User: The target is a DNA-packaging protein from Bacillus.

Target sequence: MKISLDEAKQYLRIDGSEDDDILTSFIVAAEEYLKDAGVTNTQAERYKIAVMILVTEWYENRGVSRVSDKASYSLQSLILQLR

Starting antibody Fv, numbered sequentially along each chain: VH: QVQLVQSGAEVKKPGASVKVSCKAFGYNFTDYNMHWVRQAPGQGLEWVGWIGLYIDLTRYAQKFQGRVTMTRDTSISTAYMELSRLRSDDTAVYYCARPSEYSSQGIGSWGQGTMVTVSS VL: DIQMTQSPSSVSASVGDRVTIACQASQYISDYLNWYQQRPGKAPQLLIYKATSLQSGVPSRFSGSGSGTDFTLTINSLQPEDFATYYCQQLDSYSGTFGGGTKLEIK

Structure prediction before any mutation:
Amino acid sequence: MKISLDEAKQYLRIDGSEDDDILTSFIVAAEEYLKDAGVTNTQAERYKIAVMILVTEWYENRGVSRVSDKASYSLQSLILQLR
Amino acid sequence: QVQLVQSGAEVKKPGASVKVSCKAFGYNFTDYNMHWVRQAPGQGLEWVGWIGLYIDLTRYAQKFQGRVTMTRDTSISTAYMELSRLRSDDTAVYYCARPSEYSSQGIGSWGQGTMVTVSS
Amino acid sequence: DIQMTQSPSSVSASVGDRVTIACQASQYISDYLNWYQQRPGKAPQLLIYKATSLQSGVPSRFSGSGSGTDFTLTINSLQPEDFATYYCQQLDSYSGTFGGGTKLEIK
């Protein structure tokens, strides 16, 4: 397990549990996205940062983003570093 | 009040498939993921997997990968679990279950269970 | 997958006794451990989540402890309704492995 629900909640400063299931889905989706983008180094701290960039973007928009169209430049840089 | 009502008992032959339904009441269906857990007669609990309701995602236990499919119909607040290529050791009570409102890391509400019997 | 080893497989006890049940994970799982009670013919019920947190409506005689790999459920002053089977479960975003169960029987 690369990033826990508790770690994600701490990063997003969430105290309650009402979004736990949606956050769980975002974490899993973010790791699948990074795997499909060619990320292999999942042990680096930068991997956790890449996961959290995706989870934060999706959580703040509260919808499924089309990340394949417009990955941020900072995320794209992390992906290249983690290949 | 949260309630999960499952479809009735099924008797199947080896090699067949079974689809169990789970209708949810008393909460907003898409706010929570749905877990499936089974229990063979006289045996312990075994986690089958979960289906995400906000994002179209599933996670299955490795043992069931390739044989289980979880789906949902949000218009009727119903989740489904289909298990294919049934074997006699798939005989079990199958539960749908919803995470606790206090933590998704605990399963707080359970259906009544559906007995699936696989016999030749 | 993570393995969960639960002990003992059964225990006999009397009303008023204190009982402890152990659960061990094959790898570090932080505090992602739940405890469930299952009465005969009934669905399981959540007692403890995140190793130590008491689910709403569960009596305070139940308590959970541990983190990492070693966890314990304690039932203080057993009541007649506590004679049931107890399960631990590792549960995170990816998997939810149950222990083998502990049957608590009346002596």

All structures and binding effects discussed here are computed, not measured.

What happens with leucine in place of heavy-chain Asn33?

Expert: Asn33 sits in CDR-H1, with unknown partners because the starting design has no reliable placement on the target. The mutant ranks worse, so the start remains the reference, the best design so far and the basis for the next edit. The mutant cannot be placed either, leaving no contacts to explain the result.

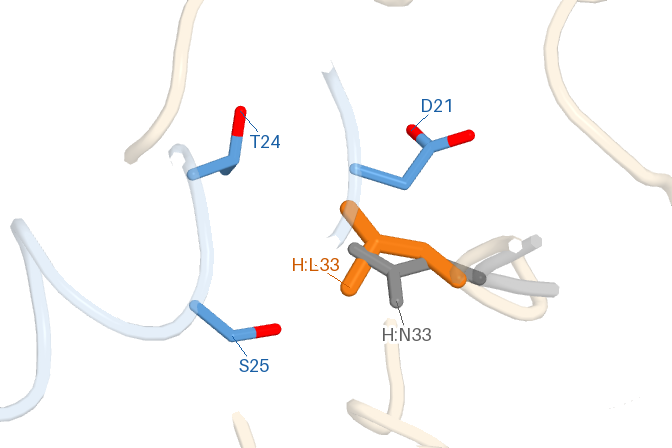
Leucine in place of heavy-chain Asn33 near target Asp21, Thr24 and Ser25, with the old side chain gray, the new one orange and target residues blue. Each close-up shows one of several predicted models, with close polar atoms joined by dashes; the description keeps to bonds found in a majority of the models.

User: What about glycine in place of heavy-chain Tyr102, with tryptophans in place of light-chain Asp92 and Ser93?

Expert: These positions lie in CDR-H3 and CDR-L3, again with unknown partners. Predicted affinity rises, and this mutant becomes the reference. A pose emerges in which Gly102 hydrogen-bonds through its backbone to target Ser17, while Trp92 rests on target Ser4 and Trp93 on target Lys2. Glycine may let its loop approach more closely, but no edit can be credited alone.

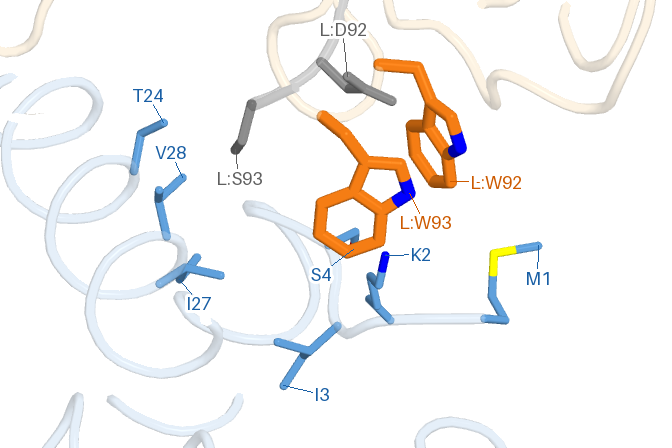
Tryptophans in place of light-chain Asp92 and Ser93, near target Lys2, Ile3 and Ser4.

User: And valine in place of heavy-chain Ser104?

Expert: Ser104, in CDR-H3, lies against target Asp20. This edit is expected to hurt, and the pose becomes uncertain. A small hydroxyl probably suits the neighboring carboxylate better than a branched hydrocarbon does.

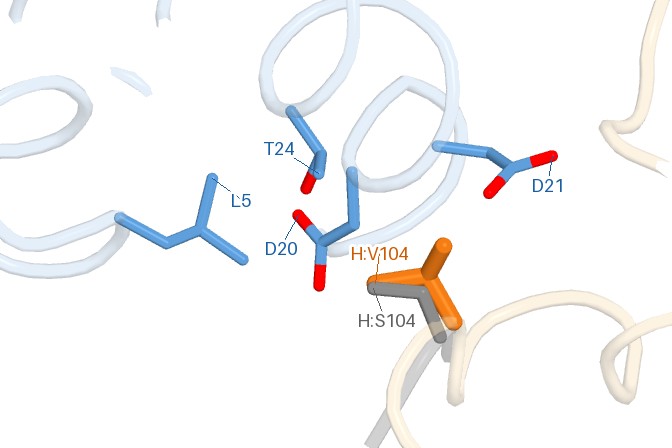
Valine in place of heavy-chain Ser104, near target Leu5, Asp20 and Asp21.

User: How about asparagine in place of heavy-chain Leu57 and aspartate in place of light-chain Lys50?

Expert: Leu57, in CDR-H2, covers target Ser25, Val28 and Ala29, and Lys50, in CDR-L2, forms a salt bridge with target Asp6. The mutant is predicted to bind far more weakly and has no dependable pose. Either edit could be responsible: asparagine brings a polar amide to a mostly nonpolar patch, and aspartate turns charge attraction into repulsion.

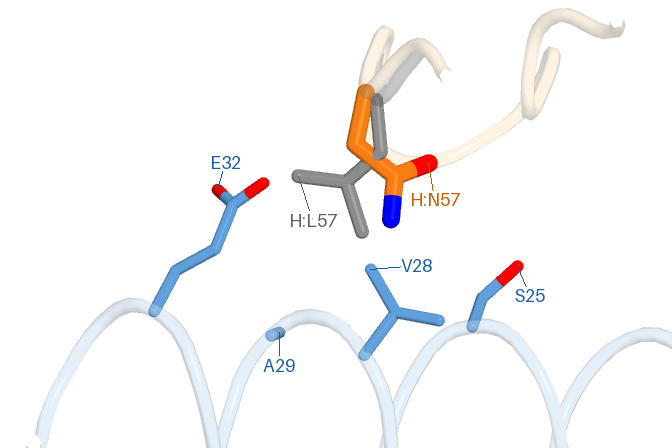
Asparagine in place of heavy-chain Leu57, overlaid on the reference pose near target Ser25, Val28 and Ala29.

User: What does lysine in place of heavy-chain Gly52 do?

Expert: Gly52, in CDR-H2, just grazes target Ser25. Predicted affinity falls sharply. The mutant cannot be positioned with confidence, but a plausible reason is that a long, charged side chain has no room so near the target helix.

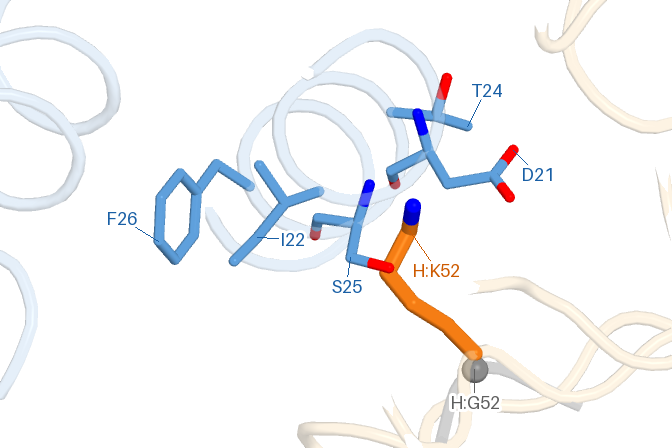
Lysine in place of heavy-chain Gly52, overlaid on the reference pose near target Ile22, Ser25 and Phe26.

User: And tyrosine in place of heavy-chain Arg59, with histidine in place of heavy-chain Gly102?

Expert: Arg59, in CDR-H2, leans on target Val28 and pairs with target Glu32, while Gly102 bonds to target Ser17. This mutant ranks far worse, and its contacts cannot be established. The cause could be a lost salt bridge, a loop shape that favors glycine, or both.

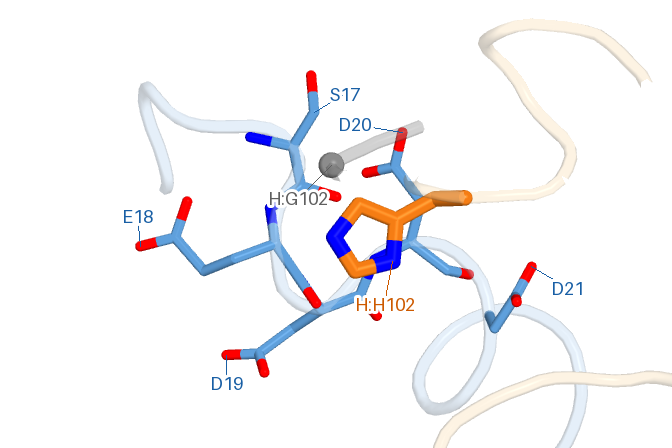
Histidine in place of heavy-chain Gly102, overlaid on the reference pose near target Ser17 through Asp21.

User: What about valine in place of heavy-chain Leu57?

Expert: Leu57 sits on target Ser25, Val28 and Ala29. The mutant is predicted to bind far more tightly and becomes the reference. Valine touches the same residues. Elsewhere, heavy-chain Tyr54 gains a hydrogen bond to the backbone of target Gly63, and heavy-chain Ser104 eases away from target Asp20. A shorter side chain that is still nonpolar may let CDR-H2 settle more comfortably against the helix.

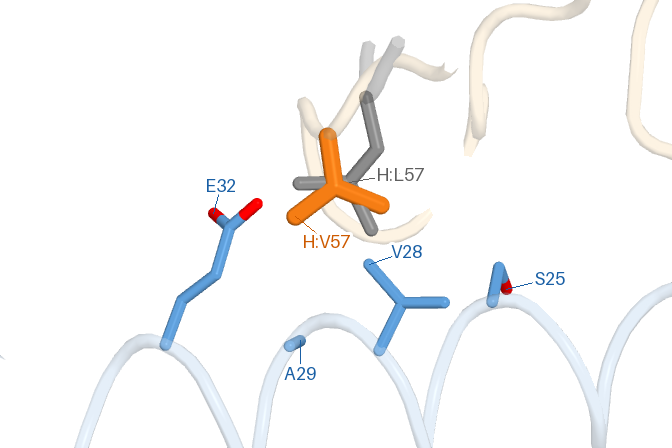
Valine in place of heavy-chain Leu57, near target Ser25, Val28 and Ala29.

User: What follows from threonine in place of heavy-chain Ile55, asparagine in place of heavy-chain Pro99 and serine in place of light-chain Trp93?

Expert: Ile55, in CDR-H2, nestles against target Phe26, Ala29 and Trp58. Pro99, in CDR-H3, meets target Asp21, and Trp93 spans target Lys2, Ile3 and Ser4. Predicted affinity falls steeply, and the pose changes. Thr55 loses Phe26, Asn99 only brushes target Val64, and Ser93 has no lasting partner. Lost nonpolar packing and a less rigid loop may both contribute.

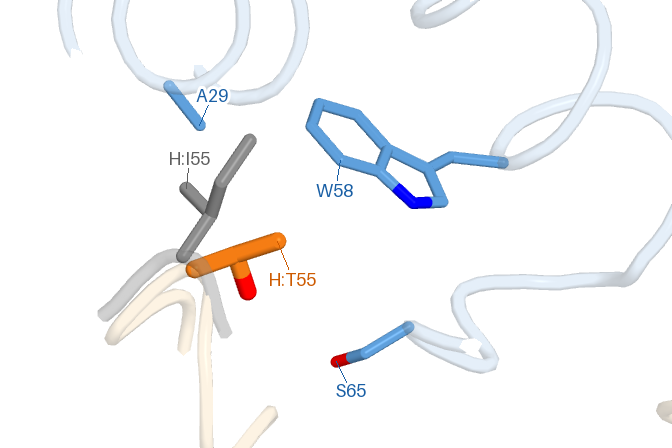
Threonine in place of heavy-chain Ile55 near target Ala29, Trp58 and Ser65, with the reference overlaid on the new pose.

User: And methionine in place of heavy-chain Ile55, with aspartate in place of light-chain Trp92?

Expert: Ile55 occupies the patch around target Phe26, and Trp92 rests on target Ser4. The pair ranks worse. Neither new residue holds a steady contact. Light-chain Trp93 gains target Leu5 and Thr24, and light-chain Tyr94 gains target Glu31, but light-chain Tyr32 stops packing against target Asp6. Flexible methionine may fit less well than branched isoleucine, though its effect is not isolated.

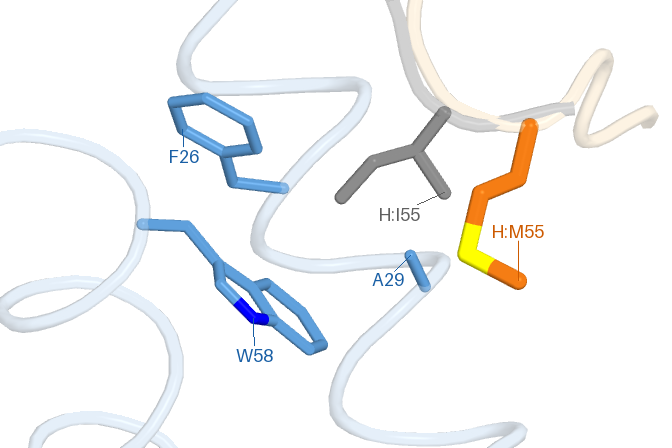
Methionine in place of heavy-chain Ile55, near target Phe26, Ala29 and Trp58.

User: How does threonine in place of light-chain Trp93 fare?

Expert: Trp93 lies along target Lys2, Ile3 and Ser4. Predicted affinity is about the same, so the reference stays. Threonine makes no persistent contact, which suggests that the large ring adds little despite the surface it covers.

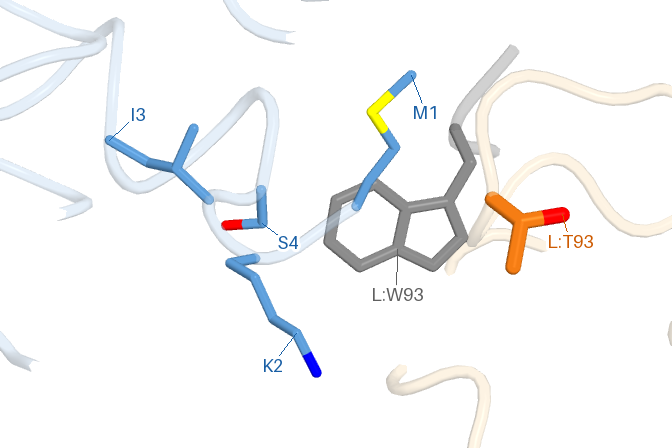
Threonine in place of light-chain Trp93, near target Met1 through Ser4.

User: What about arginine in place of heavy-chain Thr58 and tyrosine in place of heavy-chain Arg59?

Expert: Thr58 skims target Glu32, while Arg59 forms a salt bridge with it and touches target Val28. The ranking hardly moves. Arg58 lightly contacts Val28 and Glu32, Tyr59 grazes target Lys2 and Val28, and heavy-chain Ser103 gains a hydrogen bond to target Asp21. The bridge seems dispensable or compensated. That casts suspicion on His102 in the earlier Tyr59 mutant, although the reference has since changed.

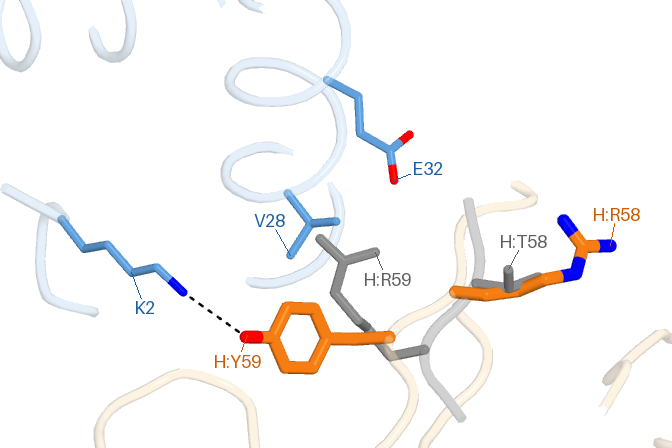
Arginine and tyrosine in place of heavy-chain Thr58 and Arg59, near target Lys2, Val28 and Glu32.

User: And phenylalanine in place of heavy-chain Tyr54, with tyrosine in place of heavy-chain Glu101?

Expert: Tyr54, in CDR-H2, presses on target Ile22, Phe26 and Arg62 and bonds to target Gly63. Glu101, in CDR-H3, has no regular partner. The mutant is predicted to bind about as tightly as the reference. Phe54 keeps the packing without the hydrogen bond, and Tyr101 reaches target Glu18. The ring at position 54 probably matters more than its hydroxyl, unless the new contact masks a loss.

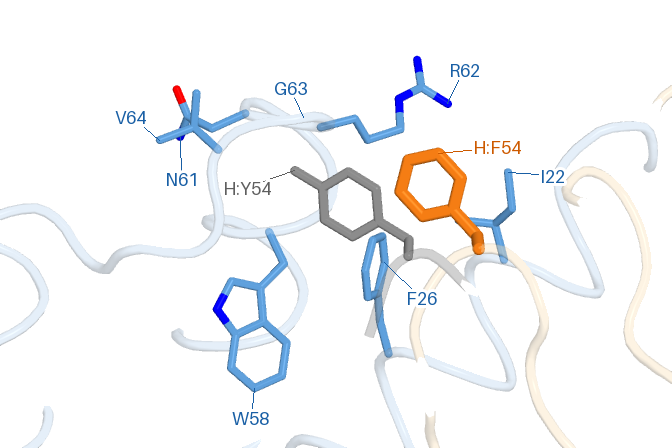
Phenylalanine in place of heavy-chain Tyr54, near target Ile22, Phe26, Arg62 and Gly63.

User: What if the heavy chain has methionine in place of Ile55 and arginines in place of Ser104 and Gln105?

Expert: Ile55 contacts target Phe26, Ala29 and Trp58. In CDR-H3, Ser104 brushes target Ser17 and Asp20, and Gln105 lies against Asp20. Together the edits are expected to hurt. Methionine keeps isoleucine's partners here, but Arg104 meets target Leu5 and Arg105 finds nothing stable. Heavy-chain Tyr54 loses target Ile22, and light-chain Asp31 moves away from the like-charged target Asp6. Neither arginine forms a salt bridge, so the added bulk may disturb the fit for little return.

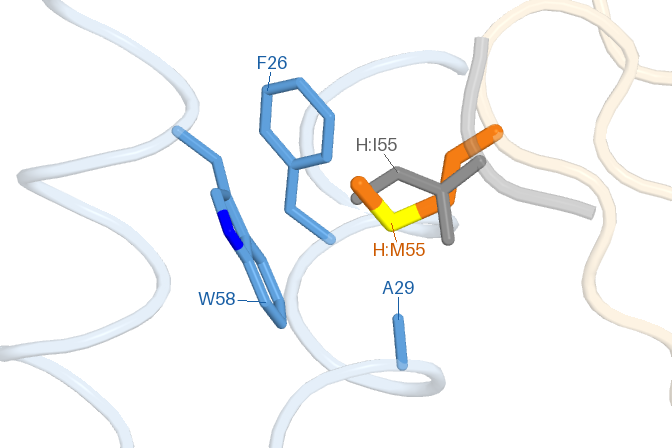
Methionine in place of heavy-chain Ile55, beside target Phe26, Ala29 and Trp58.

User: How about asparagine in place of heavy-chain Gln105, serine in place of light-chain Trp93 and aspartate in place of light-chain Tyr94?

Expert: Gln105 touches target Asp20, Trp93 covers target Lys2 through Ser4, and Tyr94 rests on target Thr24, Ile27 and Val28. Predicted affinity is essentially unchanged. Ser93 and Asp94 reach only target Met1, the serine faintly. Asn105 and the backbone of heavy-chain Glu101 hydrogen-bond to target Ser17, and heavy-chain Ser103 to target Asp21. These bonds may offset the lost aromatic packing.

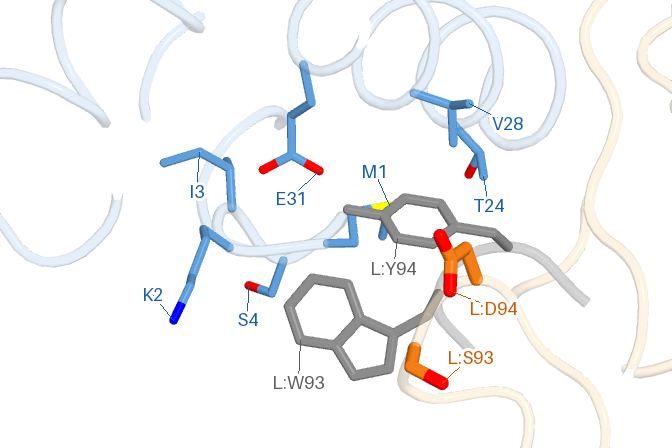
Serine and aspartate in place of light-chain Trp93 and Tyr94, near target Met1, Lys2, Thr24 and Val28.

User: And tyrosine in place of heavy-chain Gln105?

Expert: Gln105 sits against target Asp20. This mutant ranks about level with the reference. Tyrosine lies on target Ser17 instead, apparently trading one modest contact for another.

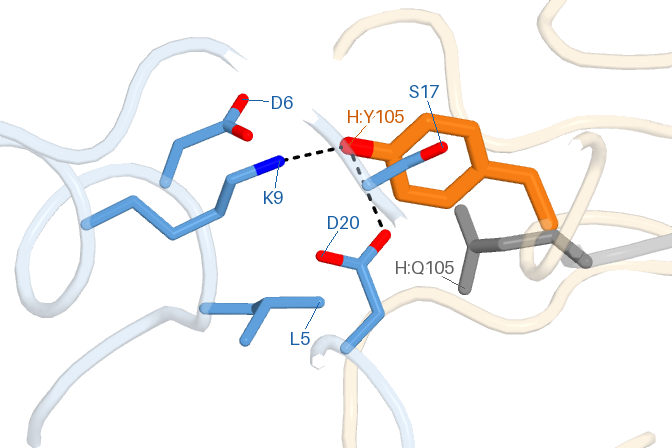
Tyrosine in place of heavy-chain Gln105 near target Ser17 and Asp20, with the reference overlaid on the new pose.

User: What about methionine in place of heavy-chain Tyr54, glutamine in place of heavy-chain Arg59 and glycine in place of light-chain Tyr94?

Expert: Tyr54 engages target Ile22, Phe26, Arg62 and Gly63; Arg59 meets target Val28 and Glu32; and Tyr94 covers target Thr24, Ile27 and Val28. Little change in binding is predicted. Met54 packs against tyrosine's former partners, Gln59 keeps Val28 without the salt bridge, and Gly94 scarcely reaches target Met1 and Thr24. Heavy-chain Ser104 settles back onto target Asp20. Nonpolar bulk seems sufficient at position 54, and the other two positions appear tolerant.

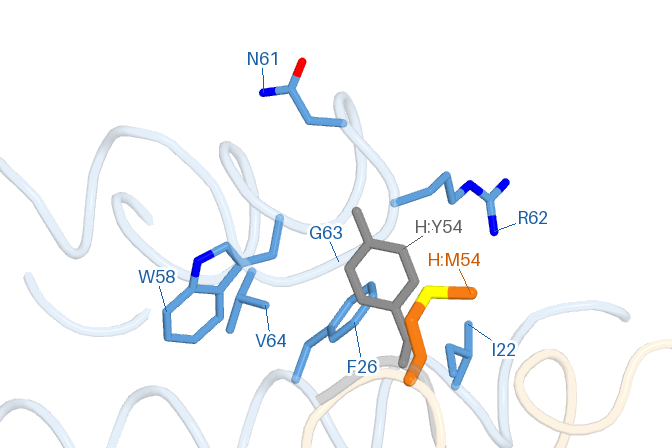
Methionine in place of heavy-chain Tyr54, near target Ile22, Phe26, Arg62 and Gly63.

User: And aspartate in place of light-chain Trp92, with isoleucine in place of light-chain Trp93?

Expert: Trp92 touches target Ser4, and Trp93 spans target Lys2 through Ser4. The mutant is predicted to bind more tightly and becomes the reference. Asp92, the starting residue, forms a salt bridge with Lys2, while Ile93 fits against target Ser4, Thr24 and Ile27. Packing also appears between heavy-chain Tyr32 and target Asp21, heavy-chain Ser104 and target Asp20, and light-chain Tyr32 and target Ser4. Asp92 has no such bridge in the mutant carrying heavy-chain Met55 and light-chain Trp93, so its value may depend on its surroundings.

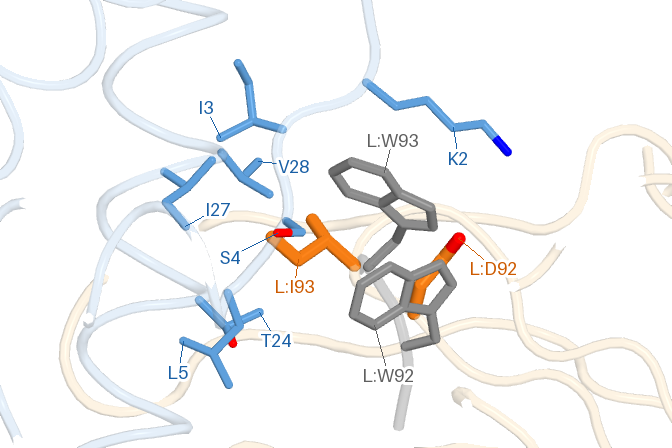
Aspartate and isoleucine in place of light-chain Trp92 and Trp93, near target Lys2, Ser4, Thr24 and Ile27.

User: What happens with histidine in place of heavy-chain Asn33, tryptophan in place of heavy-chain Thr58 and asparagine in place of light-chain Lys50?

Expert: Asn33 hydrogen-bonds to target Asp21 and Ser25, Thr58 grazes target Val28, and Lys50 pairs with target Asp6. Predicted affinity falls. His33 keeps the hydrogen bonds and adds target Thr24, Trp58 still hardly reaches Val28, and Asn50 loses the salt bridge. Heavy-chain Tyr32 and Pro99 also come off target Asp21. The missing charge pair and looser packing are both plausible causes.

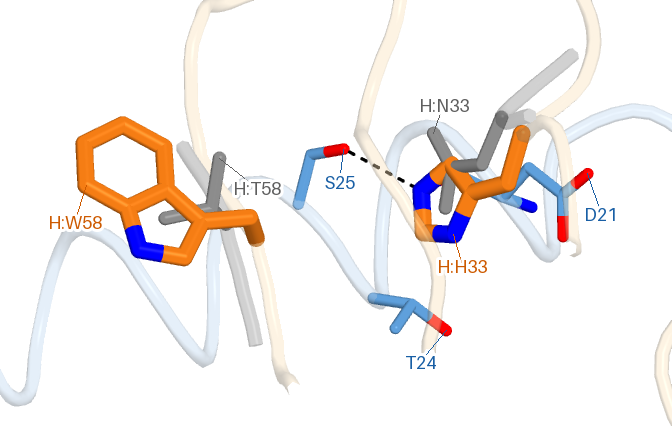
Histidine and tryptophan in place of heavy-chain Asn33 and Thr58, near target Asp21, Thr24 and Ser25.

User: Which design ranks best overall?

Expert: The current reference does, ranking far better than the start, with a moderately confident predicted interface. It has valine in place of heavy-chain Leu57, glycine in place of heavy-chain Tyr102 and isoleucine in place of light-chain Ser93.

Its sequence: VH: QVQLVQSGAEVKKPGASVKVSCKAFGYNFTDYNMHWVRQAPGQGLEWVGWIGLYIDVTRYAQKFQGRVTMTRDTSISTAYMELSRLRSDDTAVYYCARPSEGSSQGIGSWGQGTMVTVSS VL: DIQMTQSPSSVSASVGDRVTIACQASQYISDYLNWYQQRPGKAPQLLIYKATSLQSGVPSRFSGSGSGTDFTLTINSLQPEDFATYYCQQLDIYSGTFGGGTKLEIK

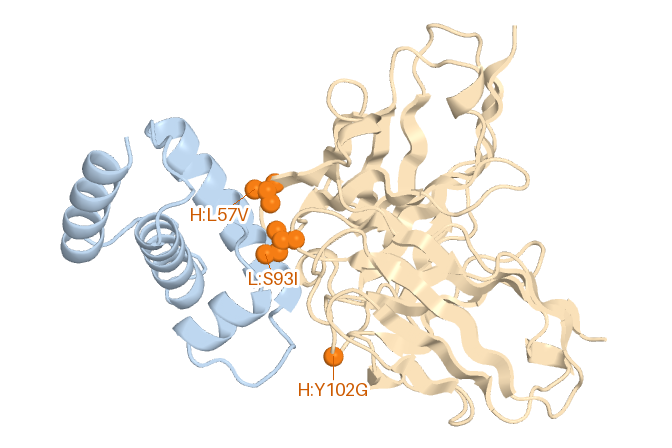
The whole final complex, with the target pale blue, the binder pale orange and side chains that differ from the start as orange spheres.

User: What does this target want from a binder?

Expert: The predictions favor a close fit along the target helix from Asp20 to Glu31. Its nonpolar surface suits compact, branched residues: valine at heavy-chain 57, the clearest single gain, and probably isoleucine at heavy-chain 55. Heavy-chain Trp50 packs alongside, and heavy-chain 54 appears to accept an aromatic ring or methionine. Around target Ser17, Asp20 and Asp21, small or polar residues are favored, namely heavy-chain Asn33, Gly102 and Ser104. Light-chain Lys50 and Asp92 complement target Asp6 and Lys2, with light-chain Ile93 reaching the helix, though that evidence comes from combined edits.

Heavy-chain 59 and 105 and light-chain 94 appear more forgiving. The predictions argue against lysine at heavy-chain 52, leucine at heavy-chain 33 and valine at heavy-chain 104. Less certainly, they disfavor polar residues at heavy-chain 55 or 57, methionine at heavy-chain 55, a ring at heavy-chain 102 and loss of the positive charge at light-chain 50.